Biochemist: What surface does this antibody Fv cover on photosystem II extrinsic protein V from Limnospira maxima?

The target sequence: LTEELRTFPINAQGDTAVLSLKEIKKGQQVFNAACAQCHALGVTRTNPDVNLSPEALALATPPRDNIAALVDYIKNPTTYDGFVEISELHPSLKSSDIFPKMRNISEDDLYNVAGYILLQPKVRGEQWG

The starting Fv: VH: QVQLQESGPGLVKPSETLSLTCTVSGFSISNFYYHWVRQAPGKGLEWLGVISSSGNAYYNTPFTSRLTISVDTSKNQFSLKLSSVTAADTAVYYCARSDYIQDYHWGQGTLVTVSS VL: EIVLTQSPDFQSVTPKEKVTITCRASQSVYSALHWYQQKPDQSPKLLIKHASTLLSGIPSRFSGSGSGTDFTLTINSLEAEDAATYYCQQFFSSPRTFGQGTKLEIK

This is the structural model for those sequences.
């Protein structure tokens, strides 16, 4: 993995960050433990109309195609149109009583898993999402 | 060689609209992010908002109802309009450019005084 | 919104001494933090990007460290031209916010 491939948008304002190989590996571990039941290969098994492809993330409201927006989503999940909070239906830090796999997720874990998600289309292409 | 220059009226009456333009020279306005930041006399820096070259704007929360930032790529300009101003809006207004590598290039700043 | 609190607000220092300025974020900004220098009647000047990366042309006596919520700007062997106000800025989440500033004067 080159440094170019590990460079991701932080926000919608043009800022970027480079994640280390260690951060990417940790993001993979978090994704496999907490996300992959529904999101393996970037699909959404419980709602196939919405997935983790770059196009789907960009068209969400707000757009979720950057690290800060993905971190915010995992803290405060919403419907795709952004109108309804859905922490009772989607794993989040604030619904870990319902989703026990979220109980040990740290701030660094959120950052790392967001980077892992943004990496996948760069390495898997259309096989992701 | 890259230059940003703020322009507009230095005096604005209360309740009216403050209007400023930032003219960019030495490079194309495309593919960058353009910010407005202000500094009240003797005070710290306050970020107002940003616009992309494609017209997507993001505003600081207190300003969402009265601030508009726009871009005109044909004139290599972006602008600020702040409605319903009060004396609290008296400040030096800076325009700035940022890019993917976070290199902020700032204008010289222009003082706008809100007074009757 | 993420509040940045700098310390100290003001410091009078002797040339050639070490100066340390801190910035504490109300929540994690990871490494998405910049340091600016502003001299009187001038625009702010970016010194350090991404918490620790010194910009080209900035003297090596400046350094930055930290991640998450606690950040430090250090000036080793202060020079007279370093008299200025210093600001931290986070850009992790919108709105971008600045710290309140730290004014350094040379004694």
């Amino acid at each position: 993995l080159t440094e170019e491939l590990r460079t991701f948008p932080i926000n919608a304002q043009g800022d970027t960050a480079v994640l280390s190989l260690k951060e990417i590996k940790k993001g993979q571990q978090v994704f496999n433990a907490a996300c992959a039941q529904c999101h393996a290969l970037g699909v959404t098994r419980t709602n196939p109309d919405v997935n983790l492809s770059p196009e789907a993330l960009a068209l969400a409201t707000p757009p979720r195609d950057n690290i800060a927006a993905l971190v915010d989503y995992i803290k405060n999940p919403t419907t795709y149109d952004g109108f309804v909070e859905i922490s009772e239906l989607h794993p989040s830090l604030k619904s870990s009583d319902i989703f026990p796999k979220m109980r040990n997720i740290s701030e660094d874990d959120l950052y790392n898993v967001a980077g892992y998600i943004l990496l996948q289309p760069k390495v898997r292409g259309e096989q992701w999402g | 060689q890259v230059q940003l220059q703020e322009s507009g009226p230095g005096l604005v009456k209360p309740s009216e609209t403050l209007s400023l333009t930032c003219t960019v020279s030495g490079f194309s306005i495309s593919n960058f992010y353009y910010h407005w930041v202000r500094q009240a006399p003797g005070k710290g820096l306050e970020w107002l908002g940003v616009i992309s070259s494609s017209g997507n704007a993001y505003y600081n929360t207190p300003f969402t109802s009265r601030l508009t930032i726009s871009v005109d790529t044909s004139k290599n300009q972006f602008s600020l309009k702040l409605s319903s101003v009060t004396a609290a809006d008296t400040a030096v207004y800076y325009c700035a450019r940022s890019d993917y590598i976070q290199d902020y290039h700032w204008g010289q700043g222009t003082l706008v005084t809100v007074s009757s | 919104e993420i509040v940045l609190t700098q310390s100290p607000d003001f410091q009078s220092v002797t040339p050639k001494e070490k100066v340390t300025i801190t910035c504490r974020a109300s929540q994690s900004v990871y490494s998405a933090l910049h340091w600016y220098q502003q001299k009187p009647d001038q625009s702010p000047k970016l010194l350090i990007k991404h918490a620790s990366t010194l910009l080209s042309g900035i003297p090596s006596r400046f350094s930055g460290s930290g991640s998450g919520t606690d950040f430090t700007l250090t000036i080793n062997s202060l020079e007279a031209e370093d008299a200025a106000t210093y600001y931290c800025q986070q850009f992790f989440s919108s709105p971008r916010t600045f710290g309140q500033g730290t004014k350094l004067e040379i004694k």

Structural biologist: It covers the loop from Ile10 to Asp15, the adjoining strand and nearby helices. None of these binders has been made or tested; structures and binding effects alike are predictions. Numbering is sequential along each chain. Binder residues carry VH or VL, and the rest are the target's.

Biochemist: The first design has VH Asn56Arg and VH Gln102Met. The asparagine has no steady contact, and the glutamine rests on Asp15. Could these swaps weaken the interaction?

Structural biologist: Yes, they are predicted to weaken it. VH Met102 still touches Asp15, but VL Arg96 loses its hydrogen bond to Gln13. Methionine may suit this polar loop less well, though neither swap is isolated.

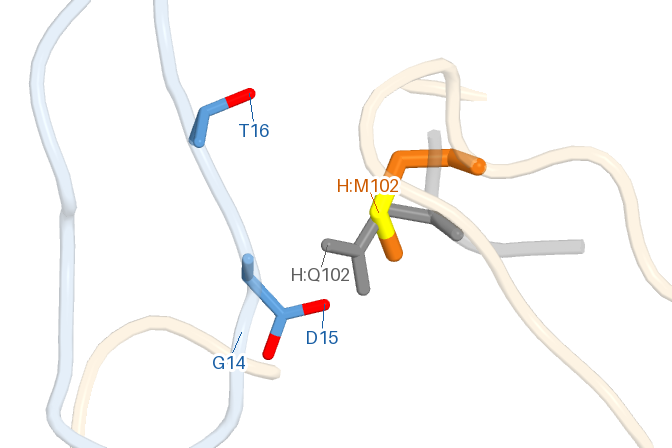
VH Gln102Met beside Asp15, with the old side chain gray, the new one orange and target residues blue. Only one of the repeated predictions is pictured each time, with dashes for its possible hydrogen bonds; the discussion ignores those that don't recur across predictions.

Biochemist: Take VH Tyr58Leu with VL Tyr30Asn, Phe91Ser and Ser94Leu. VH Tyr58 meets Ala12 and Gln13, VL Tyr30 meets Glu107 and Tyr111, VL Phe91 meets Ile10, Asn11 and Asp15, and VL Ser94 grazes Gln13. Improvement or liability?

Structural biologist: A severe predicted liability, with no reliable placement of the Fv. Removing three aromatic rings probably sacrifices too much packing.

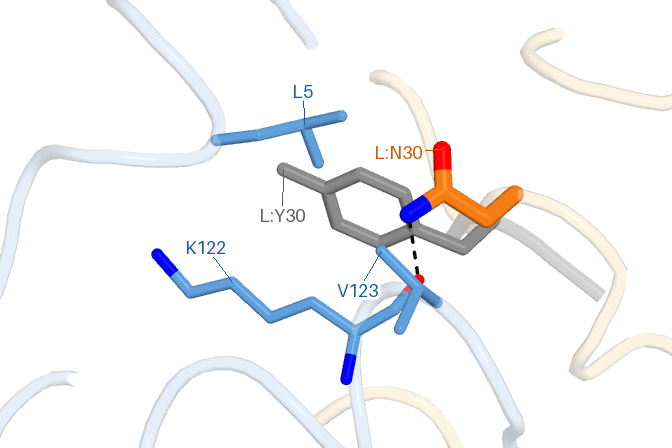
VL Tyr30Asn with target Leu5, Lys122 and Val123, the old binder overlaid on the new pose.

Biochemist: Classify VH Asn56Arg, Tyr100Gly and Gln102Asn with VL Leu55Glu as affinity-enhancing, affinity-reducing or neutral. Of the originals, only VH Tyr100 and Gln102 make contact, at Thr16 and Asp15 respectively.

Structural biologist: Neutral, as modelled, so the start remains the running best. VH Asn102 leaves Asp15, while VH Gly100 forms backbone hydrogen bonds with Gly14 and Thr16, perhaps offsetting the lost packing.

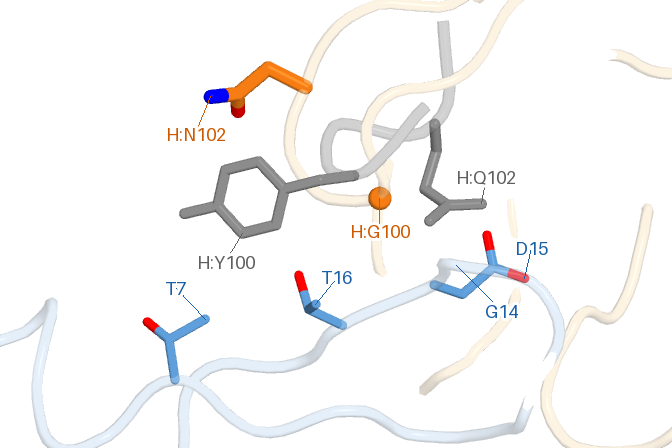
VH Tyr100Gly and Gln102Asn near target Gly14, Asp15 and Thr16.

Biochemist: Would VH Val50Tyr and Tyr58Met with VL Phe91Gln and Phe92Met outcompete the running best? The first three originals touch the loop; VL Phe92 lies against Ile10, Ile67, Ala68, Val71 and Tyr111.

Structural biologist: No, it is expected to lose badly, and its pose is uncertain. Flexible chains may replace the rings poorly, or the new tyrosine may crowd Gln13.

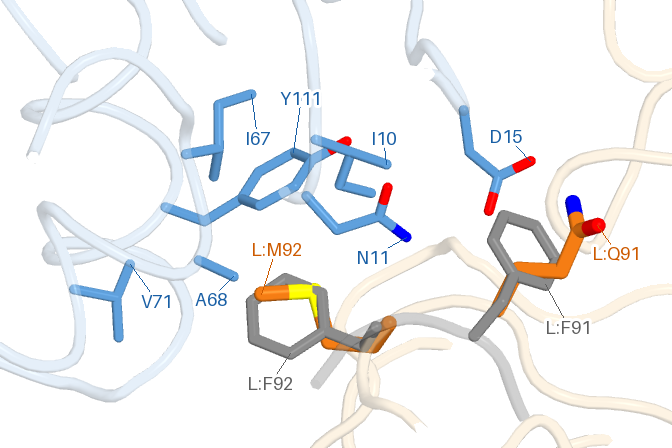
VL Phe92Met and Phe91Gln with target Ile10, Asp15, Ala68 and Tyr111.

Biochemist: Does VH Gln102Met with VL Ser31Asn, Phe91His and Arg96Lys raise, lower or preserve binding? The serine lacks steady contact. The others meet Asp15, the arginine through a salt bridge.

Structural biologist: It sharply lowers predicted binding, leaving no trustworthy pose. Changing three neighbours of Asp15 together may disrupt the fit.

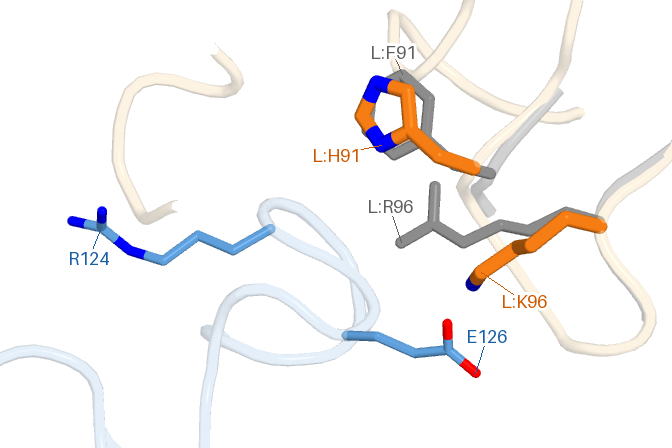
VL Phe91His and Arg96Lys with target Arg124 and Glu126, the old binder overlaid on the new pose.

Biochemist: Consider VH Ser53Gly, Ile101Asn and Asp103Asn with VL Phe92Tyr. Only the phenylalanine touches the target, at the hydrophobic patch around Ile10 and Ala68. Is this a worse binder?

Structural biologist: Yes, far worse by prediction, with no dependable pose. A hydroxyl may be unwelcome on that patch, but the VH swaps could also reshape their loops.

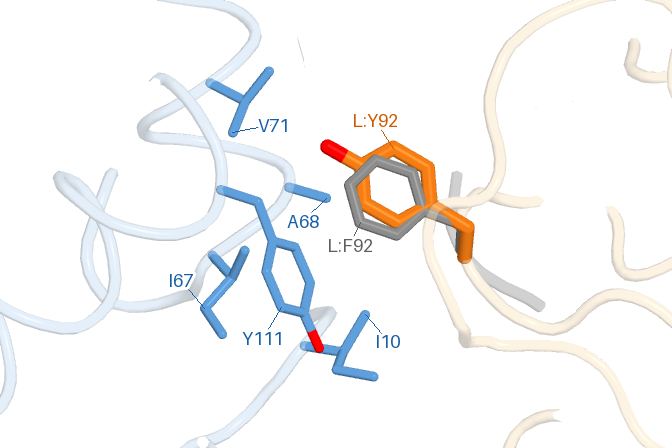
VL Phe92Tyr with target Ile10, Ile67, Ala68, Val71 and Tyr111.

Biochemist: Could VH Ser28Leu with VL Phe91Asn and Phe92Leu weaken the interaction? The serine has no lasting contact, while the rings cover the loop and hydrophobic patch.

Structural biologist: Yes, weaker binding is predicted. VL Asn91 gains a hydrogen bond to Asp15, but VL Leu92 reaches only Ile10. The new bond probably cannot repay the lost packing.

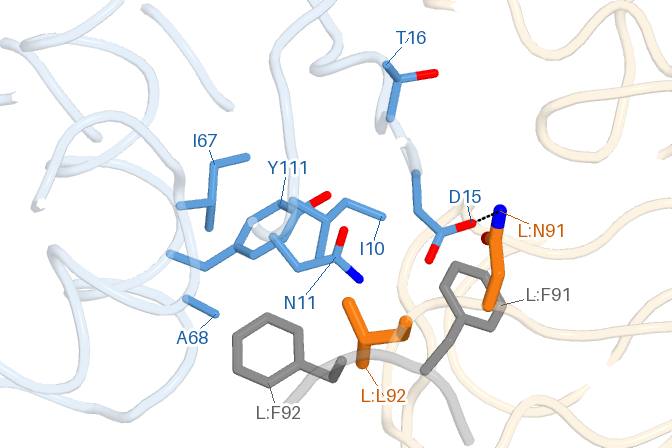
VL Phe92Leu and Phe91Asn with target Ile10, Asp15 and Ala68.

Biochemist: Are VH Phe32Tyr and Gln102Met with VL Phe91His and Arg96Lys an improvement or a liability? VH Phe32 has no steady partner; the other originals surround Asp15.

Structural biologist: A large computed liability, without a reliable pose. The same trio around Asp15 has fared badly before, which implicates the combination without singling out a member.

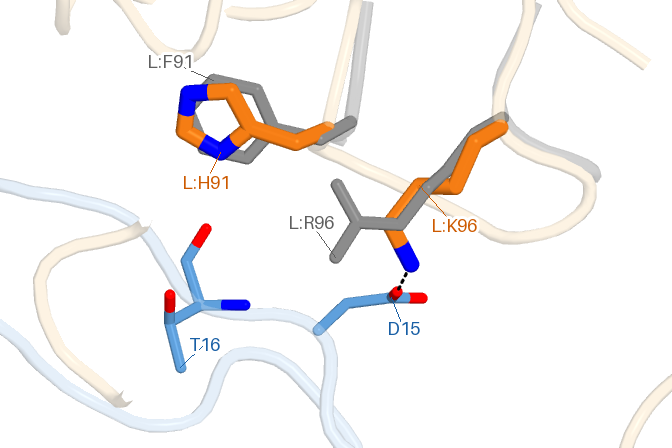
VL Phe91His and Arg96Lys with target Asp15 and Thr16, the old binder overlaid on the new pose.

Biochemist: How would you classify the effect on affinity of VH Ser98Gln with VL Ser31Lys? Neither serine consistently touches the target.

Structural biologist: Affinity-enhancing in the prediction, so this becomes the running best. VH Gln98 hydrogen-bonds to Asp15, presumably thanks to its longer reach. VL Lys31 shows no steady contact here, though it may contribute.

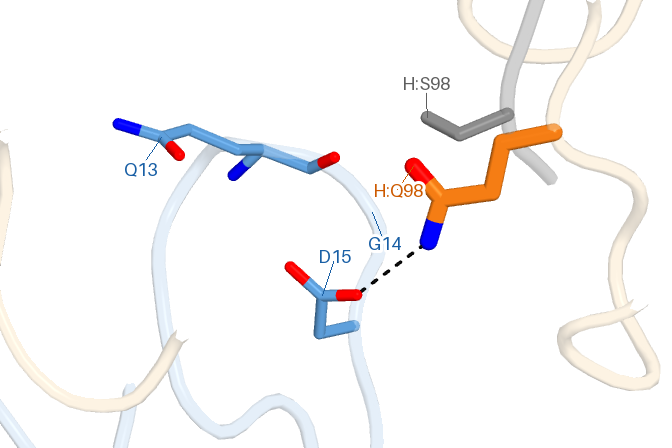
VH Ser98Gln with target Gln13, Gly14 and Asp15.

Biochemist: Would a design adding VL Ala32Ile and Leu55Ala outcompete the running best? The alanine grazes Ile10, and the leucine lacks a target partner.

Structural biologist: Plausibly not; they look evenly matched in the model, and neither swap is kept. VL Ile32 presses against Ile10 and Tyr111, but VL Phe91 and Phe92 both lose target Ile10, suggesting that packing is merely redistributed.

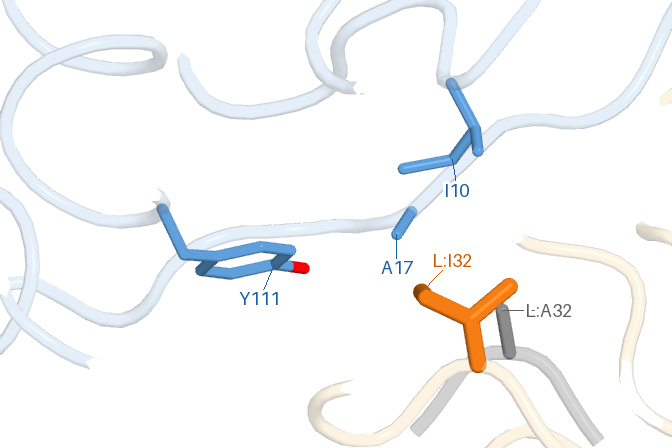
VL Ala32Ile with target Ile10, Ala17 and Tyr111.

Biochemist: Take VH Tyr33Ser and Gln98Arg with VL Phe91Lys and Arg96Asn. The tyrosine covers Gln13 and Gly14, and the rest engage Asp15. Is binding raised, lowered or preserved?

Structural biologist: Predicted binding is greatly lowered, and no convincing pose emerges. The added charges apparently cannot replace the lost rings and the arrangement around Asp15.

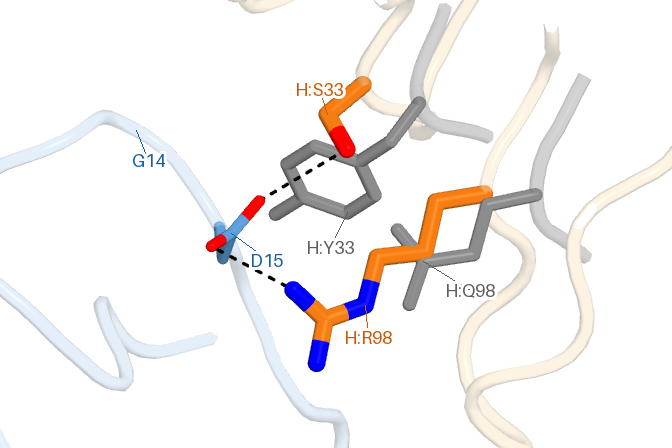
VH Tyr33Ser and Gln98Arg with target Gly14 and Asp15, the old binder overlaid on the new pose.

Biochemist: Is the binder worse after VH Tyr33Thr and Gln98Asn with VL Tyr30Asn and Ala32Met? The VH originals hold Gln13 through Asp15, VL Tyr30 hydrogen-bonds to Glu107, and VL Ala32 brushes Ile10.

Structural biologist: Yes, it is expected to bind far worse, and its placement is unresolved. Losing both tyrosines may loosen the hold on loop and helix together.

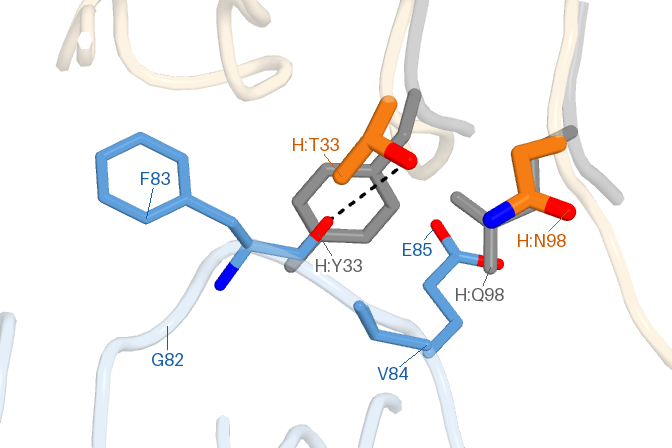
VH Tyr33Thr and Gln98Asn with target Gly82 through Glu85, the old binder overlaid on the new pose.

Biochemist: Could VH Ser28Leu, Ser53Ala and Gln102Asn with VL Lys31Ser weaken the interaction? Only the glutamine has a steady partner, Asp15.

Structural biologist: Yes, the computed loss is large. VH Asn102 bonds to the Thr16 backbone, while hydrogen bonds elsewhere to Gln13 and the Glu107 backbone disappear. Removing the lysine's charge may matter, but the contacts don't explain so large a drop.

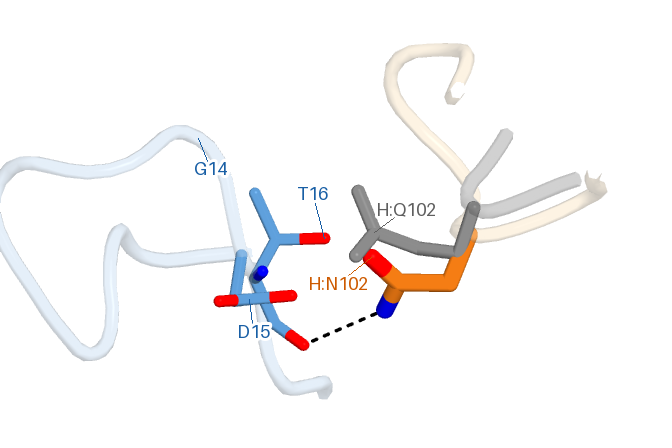
VH Gln102Asn with target Gly14, Asp15 and Thr16.

Biochemist: Does VH Ile101Tyr with VL Ala32Ile and Phe91Arg improve binding, or is it a liability? VH Ile101 lacks contact, VL Ala32 skims Ile10, and VL Phe91 meets Ile10, Asn11 and Asp15.

Structural biologist: It slightly improves predicted binding and becomes the running best. VL Arg91 keeps the backbone bond to Asn11 and adds a salt bridge to Asp15, while VL Ile32 covers Ile10 and Tyr111. The isoleucine may take over the lost ring's packing.

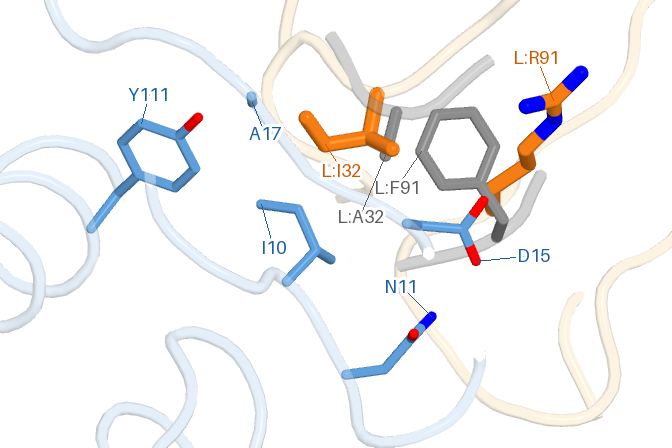
VL Phe91Arg and Ala32Ile with target Ile10, Asn11, Asp15 and Tyr111.

Biochemist: Would VH Gln98Thr with VL Arg91Phe and Phe92Tyr outcompete the running best? The glutamine bonds to Gly14 and Asp15, the arginine pairs with Asp15, and the phenylalanine touches Ile10, Ala68 and Tyr111.

Structural biologist: No, it is predicted to lose. VH Thr98 makes no steady contact, the salt bridge from VL position 91 goes, and VL Tyr92 misses Tyr111. A looser hold on Asp15 is a plausible cause.

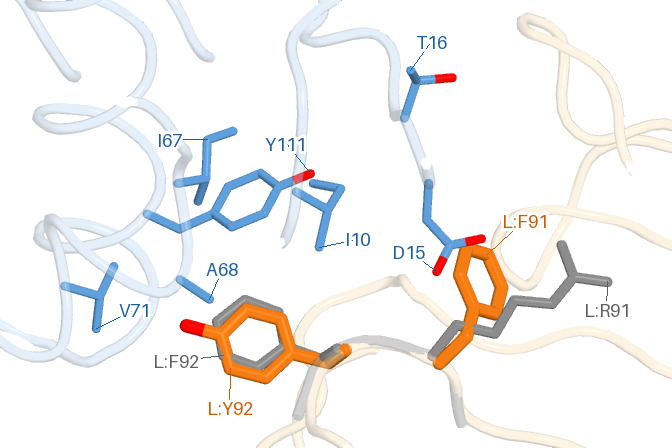
VL Phe92Tyr and Arg91Phe with target Ile10, Asp15, Ala68 and Tyr111.

Biochemist: Does VH Gln98Asn with VL Ile32Tyr, Leu55Gln and Arg91Phe raise, lower or preserve binding? The glutamine and arginine hold Asp15, the isoleucine meets Ile10 and Tyr111, and the leucine lacks contact.

Structural biologist: It lowers modelled binding greatly. VL Tyr32 gains a hydrogen bond to Tyr111, but VH Asn98 only grazes the loop and VL Phe91 cannot form a salt bridge. The losses at Asp15 probably dominate.

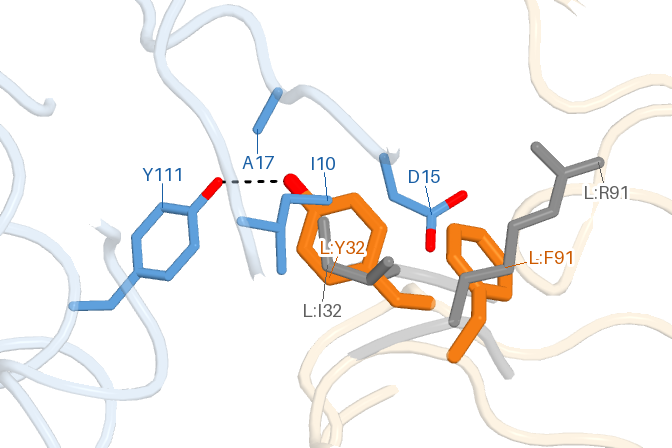
VL Ile32Tyr and Arg91Phe with target Ile10, Asp15, Ala17 and Tyr111.

Biochemist: Is the binder worse after VH Gln102Asn and VL Phe92Gly? The glutamine now touches Asp15 and hydrogen-bonds to Thr16; the ring sits on the hydrophobic patch.

Structural biologist: Yes, far worse in the prediction, with no credible pose. Glycine offers the patch no side chain, making it the likelier cause, although the VH swap may contribute.

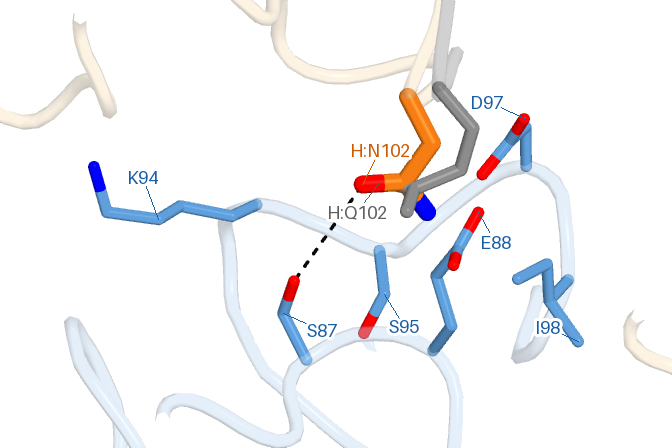
VH Gln102Asn with target Ser87, Glu88, Lys94 and Asp97, the old binder overlaid on the new pose.

Biochemist: Could VH Tyr34Leu and Asp103Asn with VL Leu55Ala and Arg96Lys weaken the interaction? Only the arginine makes steady contact, a salt bridge to Asp15.

Structural biologist: Unlikely; they are predicted to strengthen it, and all are kept. VL Lys96 retains the bridge and also packs against and hydrogen-bonds to Gln13. That lysine appears in earlier losing designs too, so any benefit probably depends on its neighbours, and the other swaps may help indirectly.

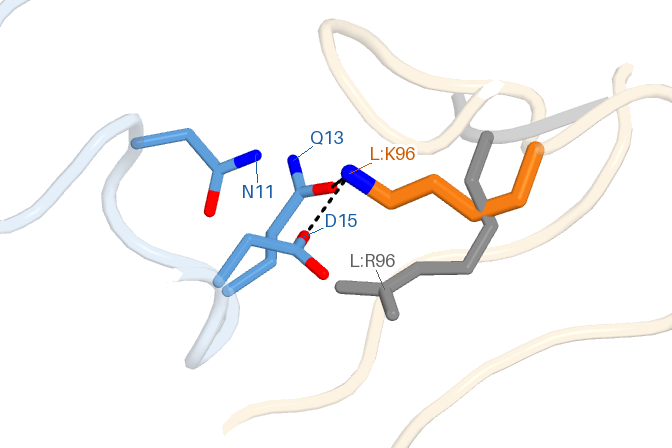
VL Arg96Lys with target Asn11, Gln13 and Asp15.

Biochemist: Which design is best overall?

Structural biologist: That one, with far better predicted binding than the start. It carries VH Tyr34Leu, Ser98Gln, Ile101Tyr and Asp103Asn, plus VL Ser31Lys, Ala32Ile, Leu55Ala, Phe91Arg and Arg96Lys.

Its sequence: VH: QVQLQESGPGLVKPSETLSLTCTVSGFSISNFYLHWVRQAPGKGLEWLGVISSSGNAYYNTPFTSRLTISVDTSKNQFSLKLSSVTAADTAVYYCARQDYYQNYHWGQGTLVTVSS VL: EIVLTQSPDFQSVTPKEKVTITCRASQSVYKILHWYQQKPDQSPKLLIKHASTLASGIPSRFSGSGSGTDFTLTINSLEAEDAATYYCQQRFSSPKTFGQGTKLEIK

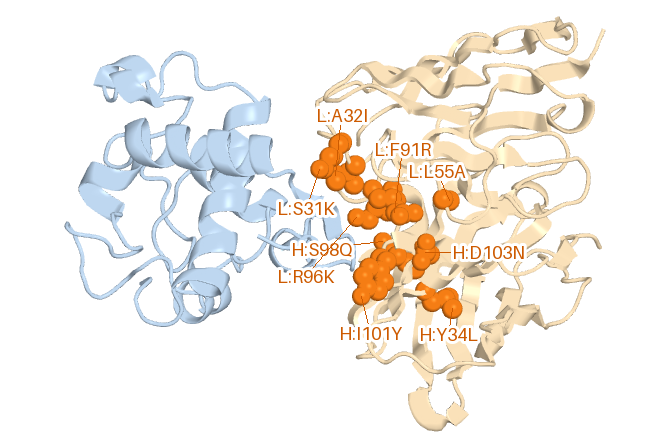
The whole final complex, with the target pale blue, the binder pale orange and side chains that differ from the start as orange spheres.

Biochemist: What does this target want from a binder?

Structural biologist: The predictions favor long polar and positive side chains around Asp15: glutamine at VH 98 and 102, arginine at VL 91 and lysine at VL 96. In the final model the lysine supplies the salt bridge, while the arginine rests against Asp15 and bonds to Asn11 through its backbone.

They also favor hydrophobic cover for Ile10 from VL Phe92 and Ile32, tyrosines at VH 33 and 58 against Gln13, and VL Tyr30 against Glu107 and Tyr111. VL Lys31 ends up paired with Glu23.

They argue against shortening VH Gln98, shrinking or hydroxylating VL Phe92, or stripping several interface rings at once. Because the swaps come in groups, each of these preferences remains an inference.